Q: The target is a YokE-like PH domain-containing protein from Actinomycetota, possibly just one domain of it: MTAAEIQREKDLLPFGWGRFGKSLDHLTDLTEPSERLLAACVGLNPTFEHRTITLAGGLRELSKSTNVVLAATDRQLLIVATGAGGAPREHTSLDYRGMEVVEVGKRDLRVRWPEAEMQVKGIAKSMLPAFATALRDQLAG

The starting design is an 81-residue minibinder: PLNLEEAMRRTPRRLAREFLNEIFDDDDDEDEEDSEEHRRLQRQLFRENLPSFLRDMRAEMRRVEREFRSGEYFRRHRHHQ

Folding the sequences together gives this model.
Amino acid sequence: MTAAEIQREKDLLPFGWGRFGKSLDHLTDLTEPSERLLAACVGLNPTFEHRTITLAGGLRELSKSTNVVLAATDRQLLIVATGAGGAPREHTSLDYRGMEVVEVGKRDLRVRWPEAEMQVKGIAKSMLPAFATALRDQLAG
Amino acid sequence: PLNLEEAMRRTPRRLAREFLNEIFDDDDDEDEEDSEEHRRLQRQLFRENLPSFLRDMRAEMRRVEREFRSGEYFRRHRHHQ
Repeated sequence: MTAAEIQREKDLLPFGWGRFGKSLDHLTDLTEPSERLLAACVGLNPTFEHRTITLAGGLRELSKSTNVVLAATDRQLLIVATGAGGAPREHTSLDYRGMEVVEVGKRDLRVRWPEAEMQVKGIAKSMLPAFATALRDQLAG
Repeated sequence: PLNLEEAMRRTPRRLAREFLNEIFDDDDDEDEEDSEEHRRLQRQLFRENLPSFLRDMRAEMRRVEREFRSGEYFRRHRHHQ
């Protein structure tokens, strides 16, 4: 994942949302150098509805965060929980297999995979359309 | 961009408008049942982003000032060469 790809997404952050730049920078630590960043967005902490009896503890920890950065790469969907200052805390990686985009609103996104369904609200309007398009394109291919 | 004083007056107003539009933009939402939840979300977004907005504003105002000073410096230096 390149600095230029990350800067592209930082440039989409609305004025006043610059604190999430640290979490976008952190994506290089979570990915391989050759992994491509397709799109990112920022929103409020996600909520999860589980679809299996086995509950992943990592999802519970993510839902305790104030904010979240979502990053769609050419390999995975990354969910990065952030603190109030926008710094990265915890993350999890979701496999694209079996994933679907259930709903895209003005500021909200609902994504489902075999184990759970996630809803993120309060997403920056300047980032959501490109993110949703990139995620849907990745899931179709 | 006639002078620094005008730039320092206009820039905060423009940036504040952009910030408020991102959060409170008046999109035609056909679902009135979501009105209260929508407004609560807008207030939460405002509250959570205001400190960062103020910090980013201060940084932008410093950058504008530096650009004016830099332009004045090069004008003076070139004039004497």

Where do they meet?

A: The binder's two helices lie against target loop residues P14 to W17, with nearby R19 and L44, and a basic patch including R107, K121 and K125. Every structure and binding outcome here is computed, not measured.

Q: Step 1 makes L15N, E48A and E60A. Binder L15 and E60 pack on target F15, while E48 grazes target R19, L44 and N67. What happens?

A: The trio is predicted to destabilize the complex severely, and no reliable pose emerges. Lost packing around F15 may be responsible.

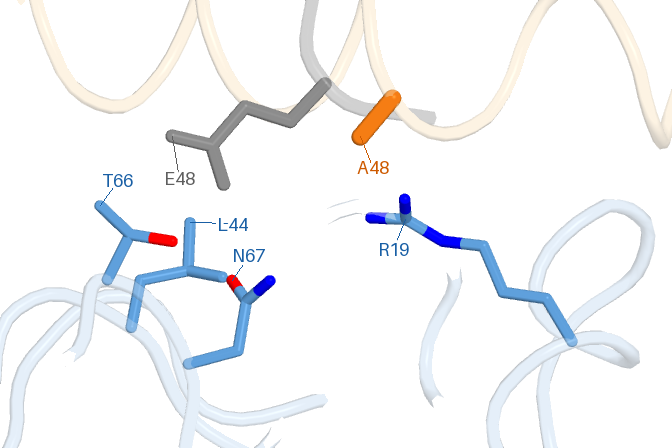
E48A near target R19, L44, T66 and N67, with the old side chain gray, the new one orange and target residues blue. Throughout, dashed lines are the polar contacts of just the one model drawn; only those that persist from model to model count as bonds in the text.

Q: Step 2 tries E22A, I23R and E48D. Binder E22 packs on target P14, W17 and K125 and forms a salt bridge with R107. I23 brushes R107, and E48 is marginal.

A: Expected affinity falls sharply, with no dependable pose. Removing an acid and adding an arginine beside target R107 probably suits this basic patch poorly.

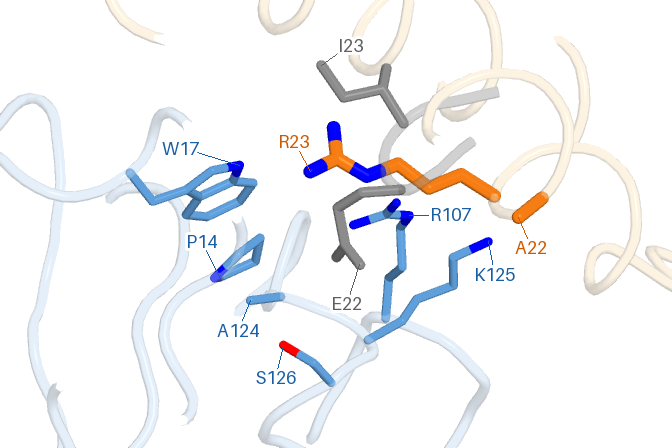
E22A and I23R, laid onto the earlier pose, near target W17, R107 and K125.

Q: Step 3 combines L15N, E18A and R55A. Binder L15 rests on target F15, E18 has no steady contact, and R55 skims target R19.

A: This set is predicted to stabilize the complex and becomes the running best. N15 still packs on target F15, and neither alanine makes steady contact. Binder F19 now meets target G16, while E22 loses its R107 salt bridge but gains hydrogen bonds to S126. Removing a positive charge near target R19 may help, though no mutation is isolated.

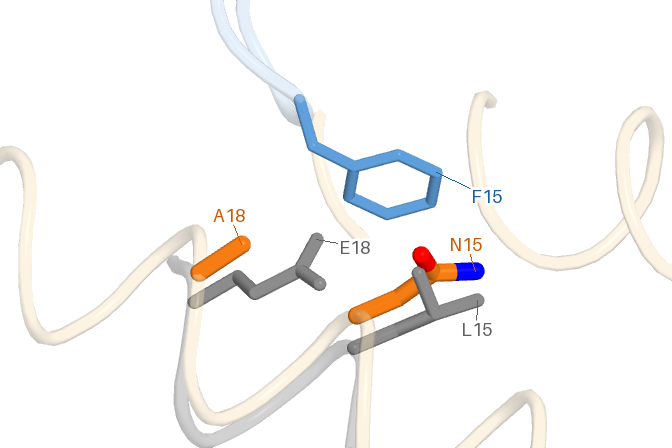
L15N and E18A beside target F15.

Q: Step 4 brings P12Y, E48A and S70T. Of the old residues, only E48 reaches the target, lightly, at R19, L44 and N67.

A: These are expected to enhance affinity and are carried into the running best. A48 packs on target L44 as binder Q44 stops doing so, and binder L41 gains packing on K121. Y12 and T70 make no steady contact. A small nonpolar side chain plausibly suits the target leucine. With L15N and E48A both accepted, E60A becomes the main suspect in step 1.

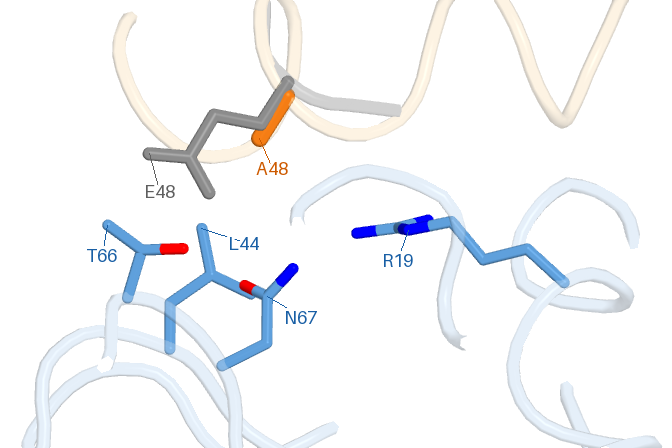
E48A near target R19, L44, T66 and N67.

Q: Step 5 is E22D, D29N and D56L. Binder E22 now touches target P14, W17, R107 and A124 to S126. D29 grazes K106, and D56 packs on F15 and G16 and hydrogen-bonds to the backbone of G16 to G18.

A: A large destabilization is predicted. D22 forms a salt bridge with R107 but no longer reaches A124 to S126, N29 has no steady contact, and L56 keeps only F15. Aspartate seems too short at 22, and leucine's side chain cannot accept the loop's hydrogen bonds.

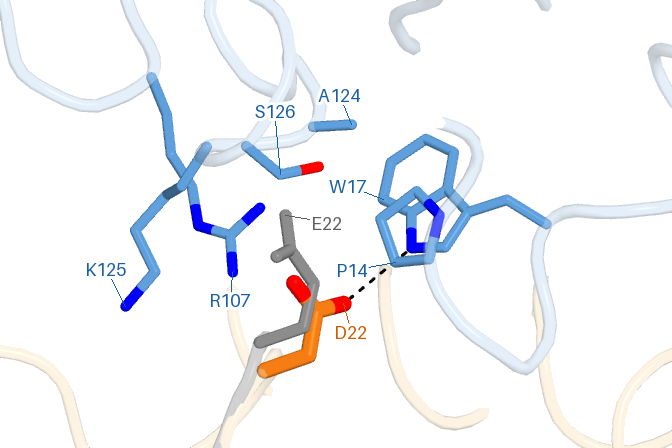
E22D among target P14, W17, R107 and A124 to S126.

Q: Step 6 makes N15H, E37Q and L45F. Binder N15 touches target F15, E37 pairs with K121, and L45 nestles among target W17, L44, R107 and G122.

A: They are expected to reduce affinity greatly. H15 keeps its contact, but Q37 loses the salt bridge, and F45 leaves W17 and R107 for K121. The ring may fit poorly where leucine sat, compounding the lost charge pair.

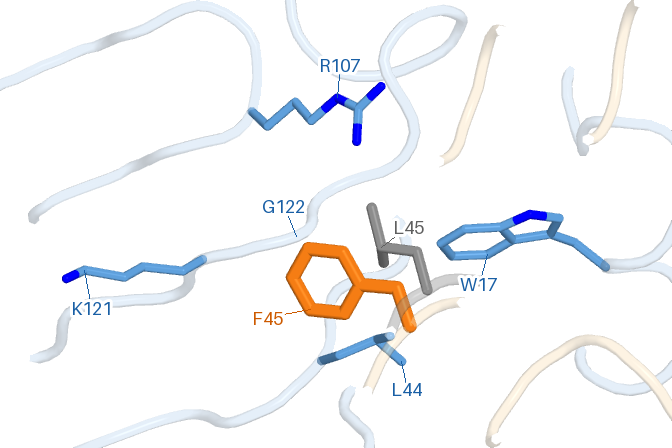
L45F among target W17, L44, R107, K121 and G122.

Q: Step 7 tries P1S, R14E and D28E, at positions without steady target contact.

A: Predicted affinity is essentially unchanged, so the running best stays. The new residues also sit clear of the target, which likely explains it.

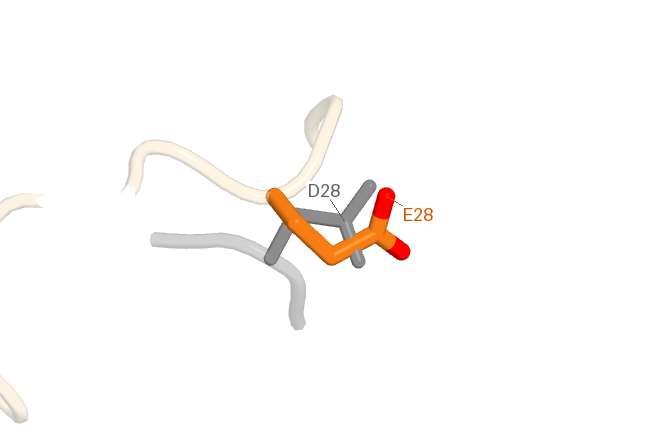
D28E, with no target residue close enough to draw.

Q: In step 8, F24Y, E30D and H38D also replace residues with no steady contact.

A: The complex is predicted to be about as stable, and they are not kept. Y24's backbone hydrogen-bonds to target K125, and binder D25 gains K106 and R107, while L41 loses K121. These shifts may offset one another.

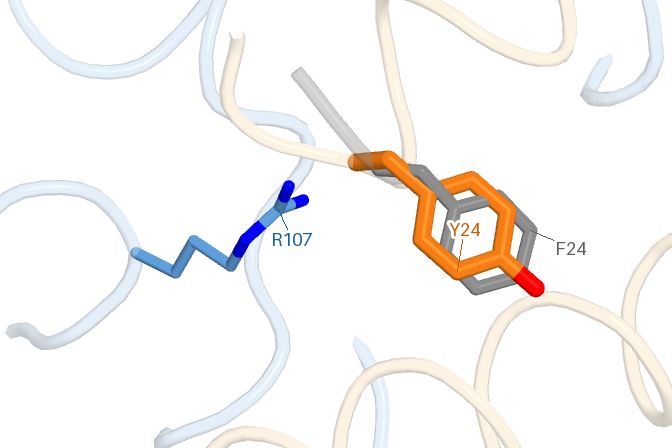
F24Y near target R107.

Q: Step 9 has R14E, D26I and R78P. Only D26 engages the target, through salt bridges with R107 and K125.

A: Expected affinity holds level, leaving the running best in place. I26 loses both bridges, but binder D25 picks up R107, so the neighboring acid may compensate.

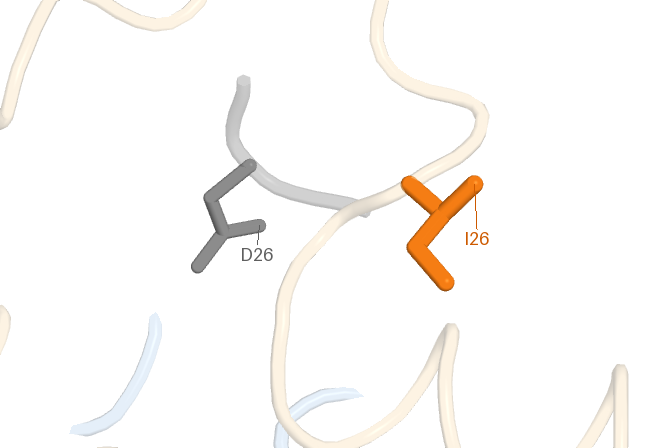
D26I, with the old binder laid onto the new pose and no target residue close enough to draw.

Q: Step 10 introduces S52W, D56V and M57W. Binder S52 and D56 hydrogen-bond to the target backbone across G16 to R19, and M57 packs on F15.

A: The prediction is a heavily destabilized complex, without a trustworthy pose. Glycines let small polar groups approach the backbone closely, and these replacements probably crowd the loop while removing its partners.

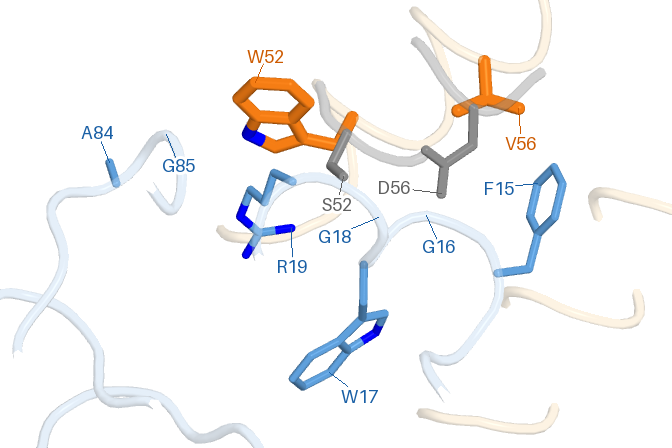
S52W and D56V beside target F15 to R19.

Q: Step 11 is D25K, N49S and F53I. Binder D25 pairs with target K125, N49 packs on W17 and hydrogen-bonds to R19, and F53 lies on F15.

A: Affinity is expected to drop steeply, and the pose is uncertain. Lysine may repel target K125, while the two smaller residues may cover the loop less well.

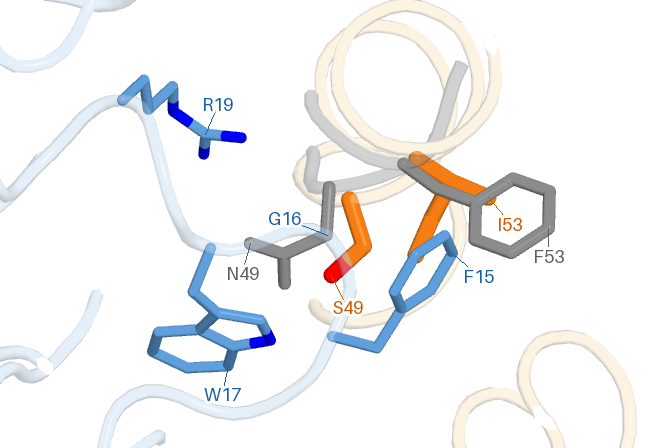
N49S and F53I near target F15, G16, W17 and R19.

Q: Step 12 makes N21D, I23F and R75H. The backbones of binder N21 and I23 hydrogen-bond to target K125 and R107 respectively, and R75 has no steady contact.

A: This is predicted to destabilize the complex considerably. Both backbone bonds survive, but F23 packs on target W17 while binder L45 loses W17 and R107. The new ring may displace that leucine.

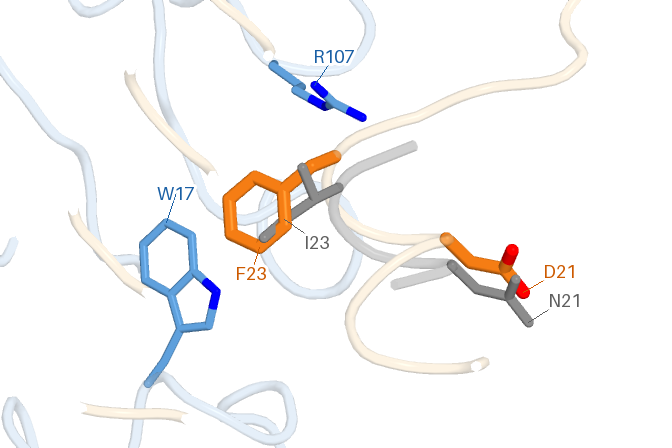
I23F and N21D near target W17 and R107.

Q: Step 13 tries D26N, E37W and S52D. Binder D26 pairs with target R107 and K125, E37 with K121, and S52 bonds to the backbone of G16, G18 and R19.

A: A large loss of affinity is expected. D52 gains a salt bridge with R19, but N26 and W37 lose theirs, and binder L45 and D56 lose contacts with W17. Since D26 was dispensable in step 9, the other two mutations are likelier causes.

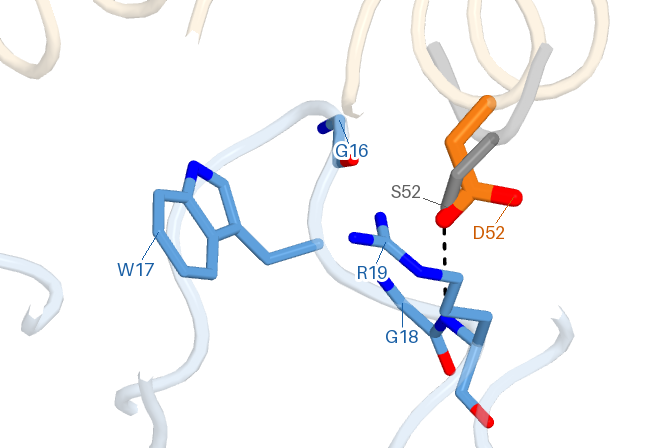
S52D beside target G16 to R19.

Q: Step 14 combines F19M, E22R and D26E. Binder F19 packs on target G16, E22 spans P14, W17, R107 and A124 to S126, and D26 pairs with R107 and K125.

A: Predicted stability falls a long way, and no convincing pose remains. An arginine between target R107 and K125 is a plausible source of repulsion.

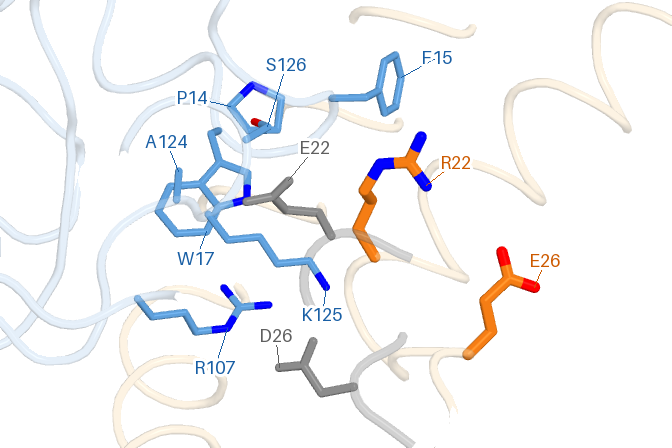
E22R and D26E, laid onto the earlier pose, near target W17, R107 and K125.

Q: Step 15 brings E22Y, E37R and Q44L. Binder E22 holds that same network, E37 pairs with target K121, and Q44 hydrogen-bonds to target N45.

A: These are expected to reduce affinity sharply. Y22 retains the hydrogen bonds but loses W17, R37 has no steady contact, and binder L44 only skims the target. Reversing the charge opposite K121 may contribute.

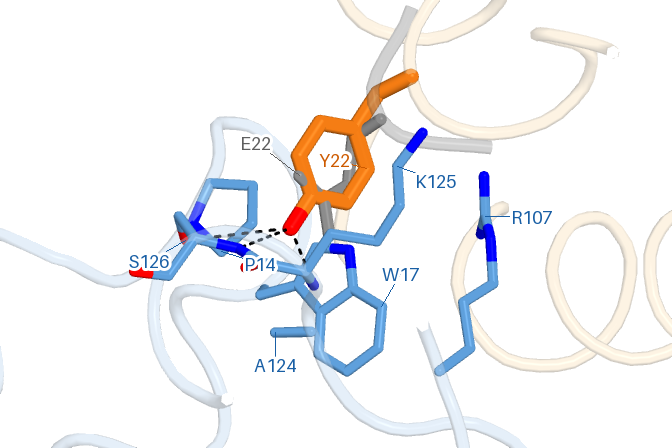
E22Y among target P14, W17, R107 and A124 to S126.

Q: Step 16 is E22D, L45T and M57I. Binder E22 reaches from target P14 to S126, L45 packs on target W17, L44, R107 and G122, and M57 on F15.

A: Strong destabilization is predicted, with no reliable pose. Shorter side chains at 22 and 45 probably leave both sites underfilled.

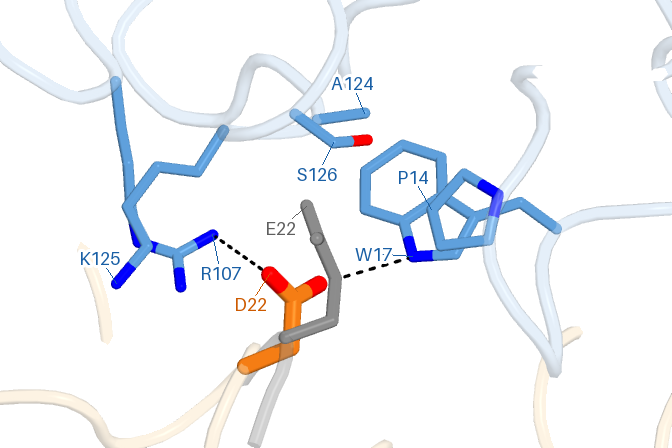
E22D near target P14, W17, R107 and A124 to S126.

Q: Step 17 makes E22H, D29P and M57I. Binder E22 has its usual partners, D29 brushes target K106, and M57 touches F15.

A: Expected affinity declines, though less than with the other changes at 22. H22 keeps most contacts but loses S126, P29 has no steady contact, and I57 still packs on F15. Histidine may fill the space without matching glutamate's charge and bonding.

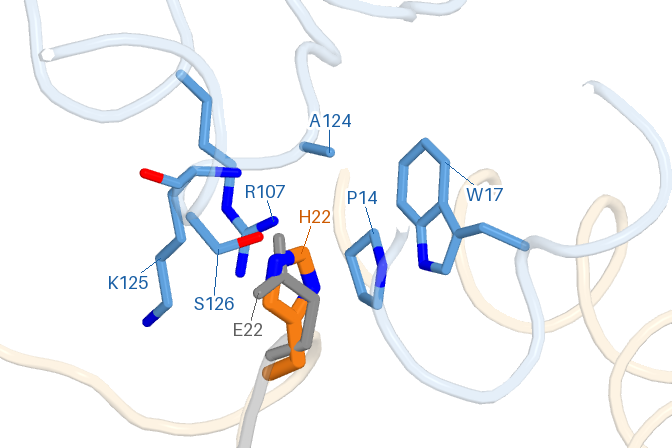
H22 from the E22H mutation among target P14, W17, R107 and A124 to S126.

Q: Step 18 tries L45H, N49H and E60S. Binder L45 sits among target W17, L44, R107 and G122, N49 meets W17 and R19, and E60 packs on F15.

A: The complex is predicted to be much less stable. H45 loses R107, H49 keeps W17 but trades its R19 hydrogen bond for packing on F20, and S60 hardly reaches F15. As in step 1, shortening residue 60 may expose that ring.

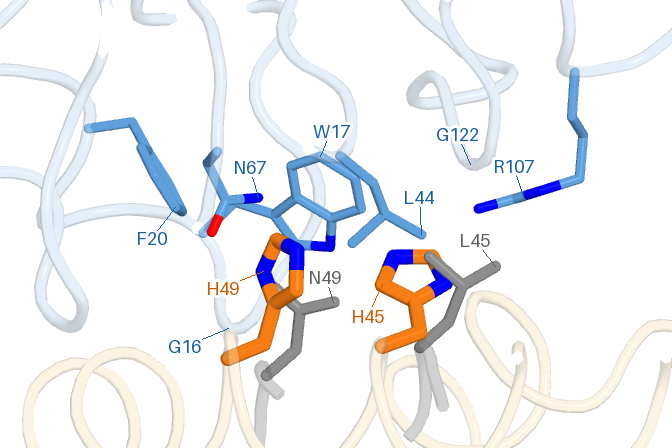
L45H and N49H near target W17, F20, L44 and R107.

Q: Which design comes out best overall?

A: The one from step 4, carrying P12Y, L15N, E18A, E48A, R55A and S70T. Its modelled interface is confident, and its predicted affinity is far above the start's: PLNLEEAMRRTYRRNARAFLNEIFDDDDDEDEEDSEEHRRLQRQLFRANLPSFLADMRAEMRRVEREFRTGEYFRRHRHHQ

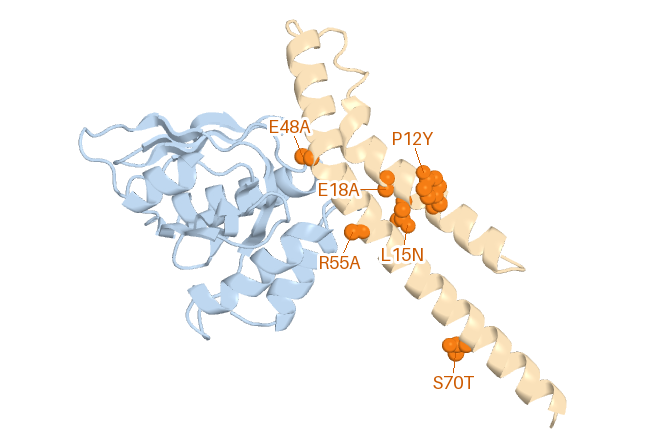
The final complex, with the target pale blue, the binder pale orange and side chains that differ from the start as orange spheres.

Q: What does this target want from a binder?

A: The predictions favor glutamate at binder position 22, reaching from target P14 and W17 to S126, and leucine at 45 against W17 and target L44. They favor small polar S52 and D56 along the glycine-rich backbone, N49 at W17 and R19, and alanine at 48. Target F15 is covered by binder N15, F53, M57 and E60, and acids at 25 and 37 meet K125 and K121.

They disfavor positive charges facing the basic patch, bulk at 23 or against the glycine loop, rings at 45, and shortening 22 or 60. Because the mutations come in groups, each single-position preference remains an inference.